# Redesigning a minibinder for an SgcJ/EcaC family oxidoreductase

Target, an SgcJ/EcaC family oxidoreductase from the Bacteroidota/Chlorobiota group: MTDFTTLNIPEPQEIPNTFIKAWNLKDPKMLASIFDEDAEFINVTGLWWHNRESIFEAHDYGLKVIFKDSELSLRKSKVKYLSETIAVVNARVHLEGQTSINGKKAQARNTIFTFVVHKNDYGNWSCASAQNTDIVPGKETHIIDEEGNMDAVDYRSS

Starting minibinder, 88 residues: SKFKAEVDAMNVEEAFEKAQIVGYALFMTKSRIADGEEGEEELKKKAKYLMKKFKYTLKEYLKKKAESGSSSTAEDKELLSRFNKLSS

Backbone model:
């Protein structure tokens, strides 16, 4: 059973900042501590984790292998308050230094995270659900081709 | 096989990194299966293939490491622990 750190997160916009900090420190316990025990996480390819322990395990492995030399940086964030204690934070994030399947450094990419966050009785914000979406420059959507492969498509090329 | 030839040609550091990457891919494929993702038969085929790759790459890494005279590391113990968990 993993011991998670109590984090002091007094404002909802600090959720993505704390996620980025934990990632860059390669500290998956700090990263997972942002989340509620029963939080949901959906990654860029639709991998879906249903609690903090699973969020921790996936990031612990990823930060030691494909993300060990990577860095995140914040490009833009926007907070939408649904109430005094519930917010949605959207953050555009730049990722560089990911390890590719051949062991070499992959090119950088940008993503957008959505974090659904709430303020607890102690005045700290935590994340109930997060979803990440890759930005695919110049493409409108995906198709499944004749071989069953998913492709991001630029309809100008047709 | 082309994969085996690729691994055989690697130095010890490359083989370690390859074992880590294949193990990670296997972990994630099994996570999709456990979550009930659609396409289970194809995911299971991928997992079987990745398991064979992981086993081979780990074996070759350990062989190359023994030939270099290096002793076991904490990273080696973690890699073996992940292999044991994923092979059960």
């Amino acid at each position: 059973m993993t011991d998670f750190t109590t984090l002091n997160i007094p404002e909802p916009q600090e959720i993505p900042n704390t996620f980025i900090k934990a990632w860059n420190l390669k500290d998956p316990k700090m990263l997972a501590s942002i989340f509620d025990e029963d939080a949901e996480f959906i990654n860029v390819t639709g991998l879906w984790w249903h609690n903090r322990e699973s969020i921790f395990e996936a990031h612990d492995y990823g930060l030691k292998v494909i993300f060990k030399d990577s860095e995140l940086s914040l490009r833009k964030s926007k907070v939408k308050y649904l109430s005094e204690t519930i917010a949605v934070v959207n953050a555009r994030v730049h990722l560089e230094g990911q390890t590719s399947i051949n062991g070499k450094k992959a090119q950088a990419r940008n993503t957008i995270f959505t974090f659904v966050v709430h303020k607890n009785d102690y005045g700290n914000w935590s994340c109930a659900s997060a979803q990440n979406t890759d930005i695919v420059p110049g493409k409108e959507t995906h198709i499944i081709d004749e071989e069953g492969n998913m492709d991001a498509v630029d309809y100008r090329s047709s | 096989s082309k994969f085996k030839a690729e691994v055989d040609a690697m130095n010890v550091e490359e083989a370690f990194e390859k074992a880590q990457i294949v193990g990670y891919a296997l972990f994630m494929t099994k996570s999709r299966i456990a979550d009930g993702e659609e396409g289970e038969e194809e995911l299971k085929k991928k997992a079987k293939y990745l398991m064979k790759k992981f086993k081979y790459t780990l074996k070759e890494y350990l062989k190359k490491k023994a030939e270099s005279g290096s002793s076991s590391t904490a990273e080696d113990k973690e890699l073996l622990s992940r292999f044991n968990k994923l092979s059960s």

The site comprised a helical stretch of the target from E57 to F67, a strand and its flanking residues from T45 to H50, and loop residues at K68 and T99 to G103. The binder met it mainly through helix 2, with charged residues of helix 4 alongside. Every structure and binding outcome here was computed, and nothing was measured.

## 1. D to S at position 35, R to W at position 82

In the starting binder, D35 hydrogen-bonded to target H50, while R82 formed a salt bridge with target D60 and lay against Y61, near the like-charged K64. The variant was predicted to bind far worse. S35 only grazed target W48 and H50, and W82 kept the Y61 contact without the salt bridge. Binder R32 also lost its hydrogen bonds to target T45. These polar losses probably mattered, though neither change was tested alone.

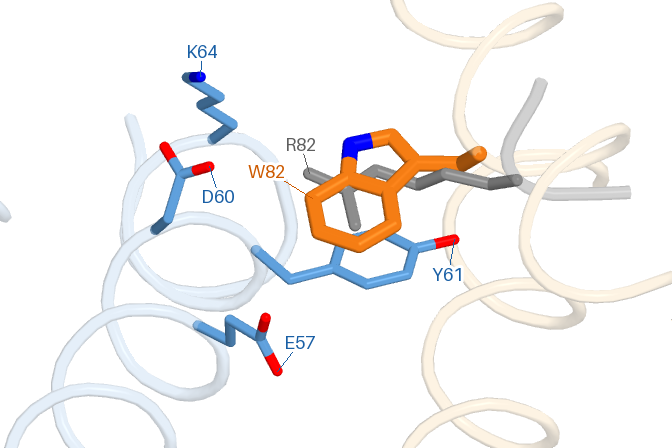
R to W at position 82, with the old side chain in gray, the new one in orange and target E57, D60, Y61 and K64 in blue. Each close-up shows one of several predicted models, with close polar atoms joined by dashes; the text follows the consensus of the predictions, so the two can differ.

## 2. Y to H at position 24

Y24, on helix 2, nestled against target Y61, G62, V65 and I66 and had a backbone hydrogen bond to Y61. Histidine made a much poorer predicted binder than the start, with no reliable placement on the target. Its smaller, more polar ring probably covered this hydrophobic patch poorly.

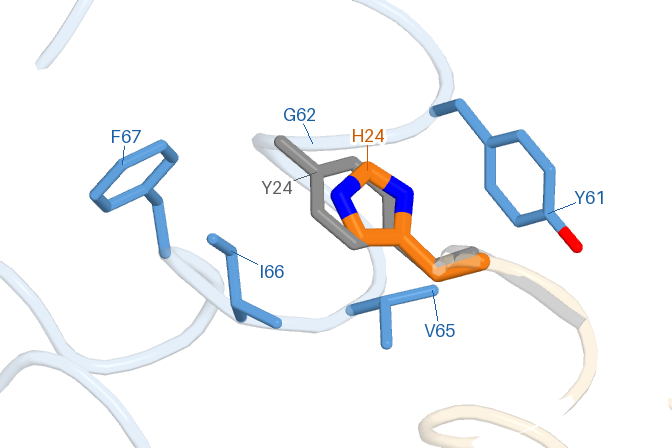
Y to H at position 24, overlaid on the earlier pose, with target Y61, G62, V65, I66 and F67.

## 3. E to Y at position 17, Q to D at position 20

On helix 2, E17 formed a salt bridge with target K68, and Q20 rested on target V65. Predicted binding was essentially unchanged, so the start remained the running best. Y17 lay against target T99 and G103 and hydrogen-bonded to the S100 backbone, while D20 still met V65. The new loop contacts may have offset the lost salt bridge, or the two changes may have had opposing effects.

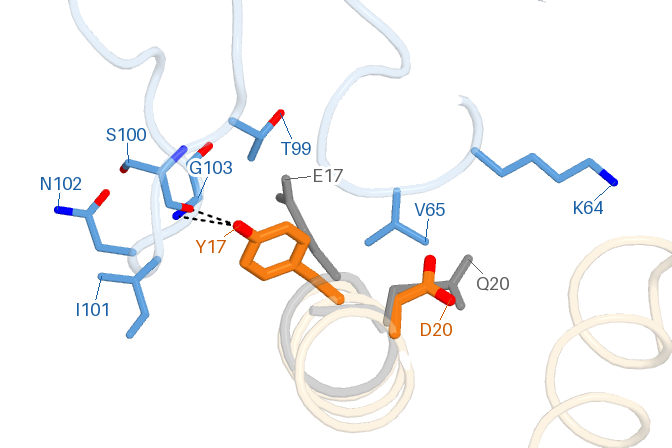
E to Y at position 17 and Q to D at position 20, with target K64, V65 and T99 to G103.

## 4. Y to D at position 24, L to E at position 86

Binder Y24 covered the patch around target V65 and I66, whereas L86, on helix 4, only brushed target Y61. Together the changes were predicted to destabilize the starting complex severely, and no dependable binding geometry emerged. A short, charged aspartate is costly to bury against nonpolar groups, making position 24 the likelier cause, although E86 may have contributed.

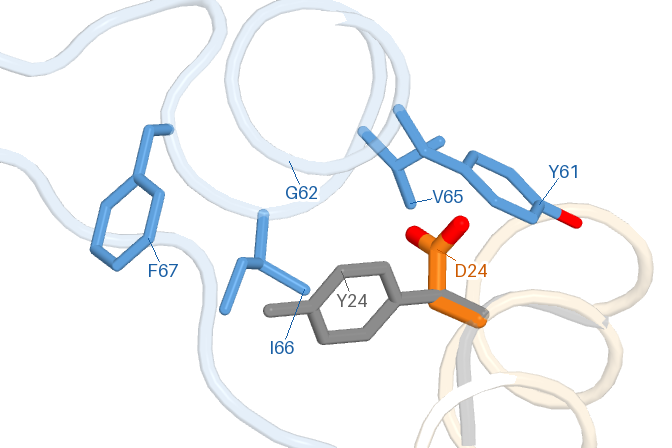
Y to D at position 24, overlaid on the earlier pose, with target Y61, G62, V65, I66 and F67.

## 5. F to M at position 27, R to Y at position 82

F27, on helix 2, lay across target E57, A58 and Y61, and binder R82 paired with target D60. The modelled interface deteriorated sharply from the start, leaving the new contacts uncertain. Methionine lacks phenylalanine's flat face and tyrosine lacks arginine's charge, so either loss could have been responsible.

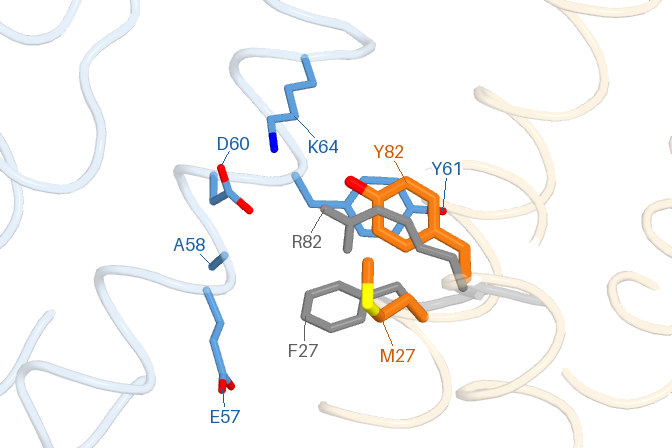
F to M at position 27 and R to Y at position 82, overlaid on the earlier pose, with target E57, A58, D60, Y61 and K64.

## 6. K to I at position 18, S to N at position 31

On helix 2, K18 made glancing contact with target I101, and S31 hydrogen-bonded to target W49. The variant was a better predicted binder and became the running best, carrying both changes forward. I18 still only skimmed target I101, while N31 lightly touched L47 and W49 without the earlier hydrogen bond. Isoleucine may have suited its nonpolar neighbor better than lysine, but these contacts did not explain the gain.

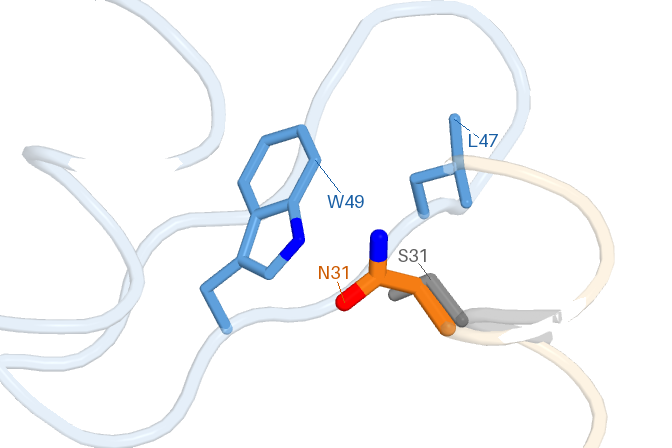
S to N at position 31, with target L47 and W49.

## 7. R to K at position 82

In the running best, R82 still reached from helix 4 to pair with target D60 and lean on Y61. With lysine there, the design was predicted to bind far worse and could not be placed with confidence. Positive charge alone was apparently insufficient. Arginine's flat guanidinium group may have been needed to engage the carboxylate and the aromatic ring together.

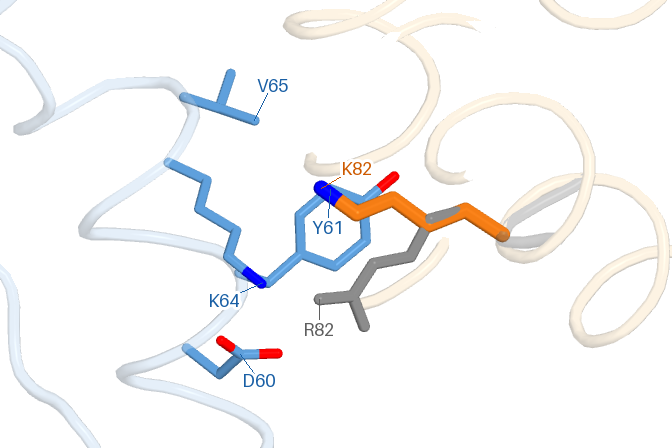
R to K at position 82, overlaid on the earlier pose, with target D60, Y61, K64 and V65.

## 8. E to K at position 17, F to M at position 54

Binder E17 paired with target K68 and touched G103, while F54, on helix 3, had no lasting target contact. The modelled interface improved, and both changes entered the running best. K17 gave up the salt bridge but stayed against target G103 and hydrogen-bonded to its backbone. M54 remained off the interface, and binder E78 lost its packing against target K64. Lysine's amino group may have suited the loop backbone, although an indirect effect of M54 could not be excluded.

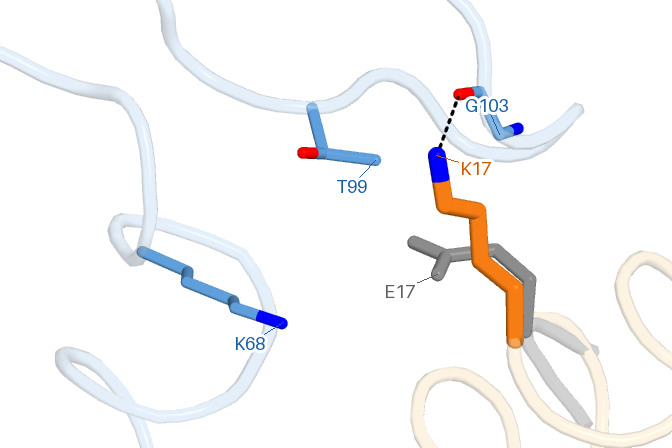
E to K at position 17, with target K68, T99 and G103.

## 9. K to R at position 53

K53, on helix 3, made no persistent contact with the target. Arginine was predicted to stabilize the complex, and this variant became the running best. R53 did not engage the target either, so contacts offered no explanation. An effect on the binder's own fold was possible.

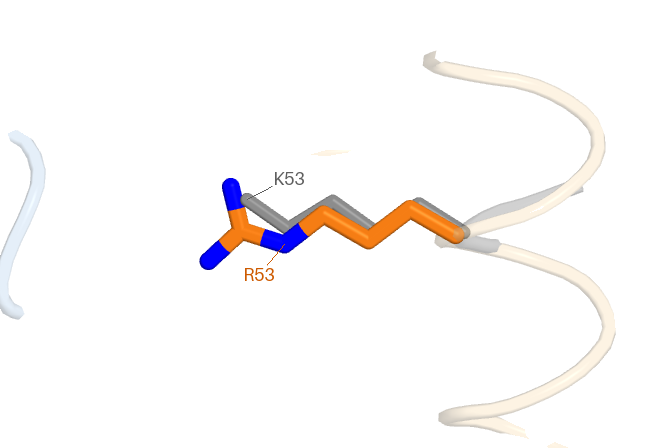
K to R at position 53, with no target residue near enough to be drawn.

## 10. R to Y at position 32, R to A at position 82

R32, on helix 2, hydrogen-bonded to the side chain and backbone of target T45 and lay along L47. Binder R82 held target D60 and Y61. The variant was a far poorer predicted binder than the running best, with no trustworthy bound arrangement. Neither replacement could reproduce arginine's polar interactions, but the sensitivity of position 82 left the separate cost at position 32 unknown.

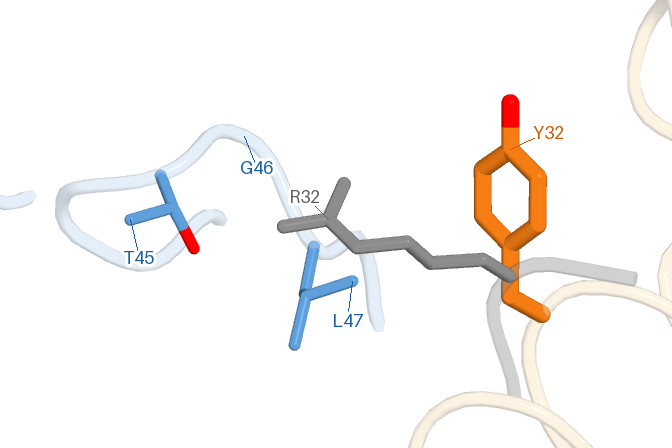
R to Y at position 32, overlaid on the earlier pose, with target T45, G46 and L47.

## 11. K to A at position 17

In the running best, K17 now only brushed target G103. The alanine variant was predicted to bind worse. A17 had no regular target contact, and binder E75, on helix 4, lost its salt bridge to target K68. Lysine may therefore have helped to position nearby parts of the interface despite its light direct contact.

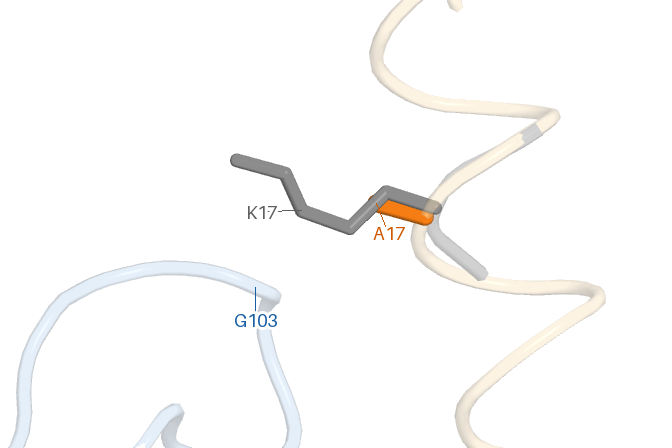
K to A at position 17, with target G103.

## 12. K to Y at position 17

This change again replaced binder K17, at the edge of target G103. The modelled interface deteriorated greatly relative to the running best. As in variant 3, Y17 met target T99 and G103 and hydrogen-bonded to the S100 backbone. However, target V65 now lay against binder I21 instead of Y24, and the salt bridge from binder E75 to target K68 disappeared. Accommodating the ring may have shifted the binder away from more valuable contacts. Tyrosine's earlier neutral result had come in a different background, replacing glutamate alongside a second change.

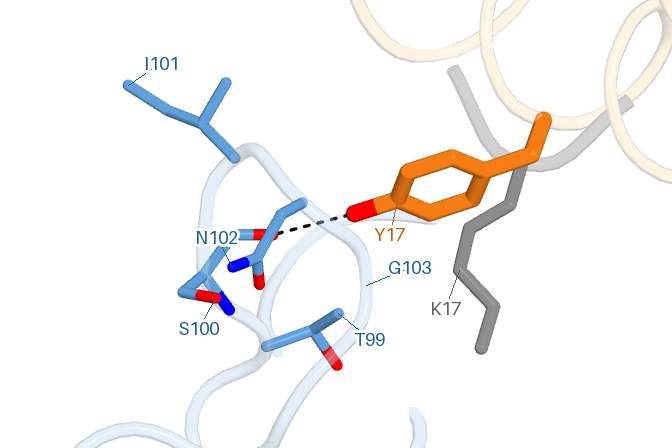
K to Y at position 17, with target T99 to G103.

## 13. I to V at position 21, R to E at position 82

I21, on helix 2, rested on target T99, while binder R82 bridged to target D60 near K64. The pair of changes was predicted to destabilize the complex. V21 met target I101 instead, and E82 kept the Y61 contact but lost the salt bridge. Binder E78 settled against target K64 and away from the like-charged D60. That adjustment may have cushioned the loss, which was milder than in the other variants at position 82.

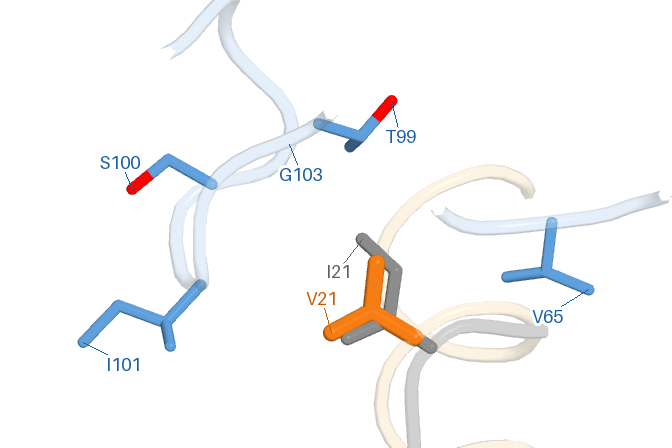
I to V at position 21, with target V65, T99, S100, I101 and G103.

## 14. Y to I at position 24, R to W at position 32

Binder Y24 sat on the target's helical patch, and binder R32 engaged target T45 and L47. This variant was predicted to bind much worse than the running best, and its position on the target was unresolved. Branched isoleucine probably could not match the ring's reach, and bulky tryptophan could not mimic arginine's hydrogen bonding. Their effects were not separated.

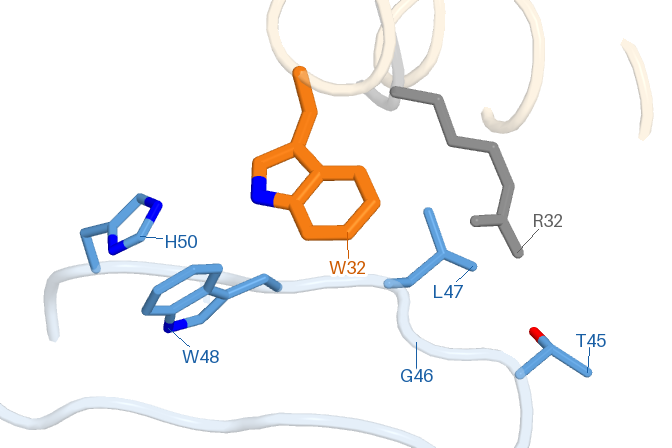
R to W at position 32, overlaid on the earlier pose, with target T45 to W48 and H50.

## 15. K to R at position 17, E to R at position 37

Binder K17 lightly touched target G103, and E37, in a binder loop, grazed target G46. The result was a much poorer predicted binder than the running best. R17 pressed more closely on target G103, and R37 skimmed G46 and L47. Meanwhile, binder M28 lost contact with target A58, and R32 lost its hydrogen bond to the target's T45 backbone. Either arginine may have nudged helix 2 out of position.

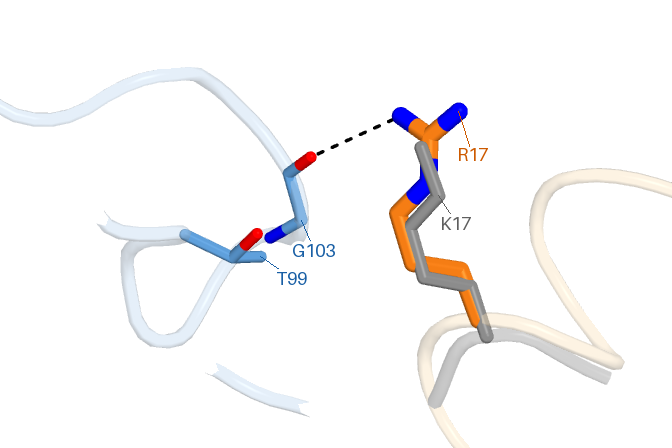
K to R at position 17, with target T99 and G103.

## 16. D to L at position 35

D35, near the end of helix 2, hydrogen-bonded to target H50. Leucine was predicted to destabilize the complex strongly. L35 lay against target W48 instead, and again binder M28 parted from target A58 and R32 lost its bond to the T45 backbone. R32 had also suffered in the variant carrying serine here, suggesting that aspartate helped hold this end of the helix in place.

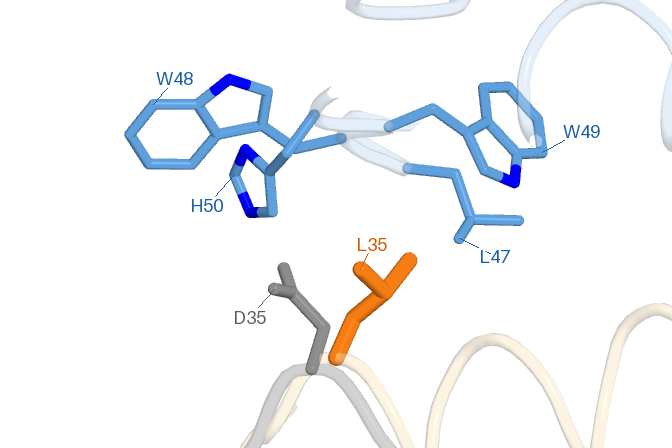
D to L at position 35, with target L47, W48, W49 and H50.

## The final design

Variant 9 was the overall best: SKFKAEVDAMNVEEAFKIAQIVGYALFMTKNRIADGEEGEEELKKKAKYLMKRMKYTLKEYLKKKAESGSSSTAEDKELLSRFNKLSS

It carried K to I at position 18, S to N at position 31, E to K at position 17, F to M at position 54 and K to R at position 53. It was predicted to bind far better than the start, with a confidently modelled interface. In that model, binder I18 rested against target N102, and binder N31 hydrogen-bonded to target W49.

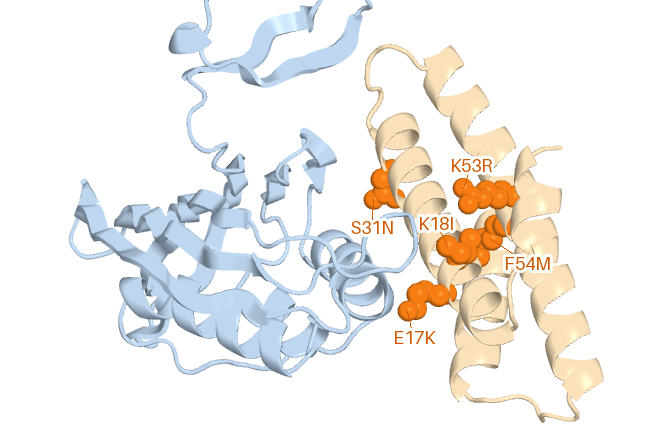
The final complex, with the target pale blue, the binder pale orange and side chains that differ from the start as orange spheres.

## What this target wants from a binder

The predictions favored a nonpolar center on binder helix 2, with a large aromatic ring at position 24 over target Y61, G62, V65 and I66, flanked by binder F27 and M28. Around it they favored specific polar partners: arginine at position 82 for target D60 and Y61, aspartate at 35 for target H50, and arginine at 32 for target T45. Single changes supported Y24, D35 and R82. F27 and R32 were changed only in pairs, and M28 was never varied.

Gains came from the rim and from helix 3, with that center left intact. At position 17 the predictions favored lysine over alanine or tyrosine. They disfavored smaller or charged residues at 24, a hydrophobic replacement at 35, even the conservative lysine at 82, and extra rim contacts that came at the expense of those made by Y24, M28 and R32.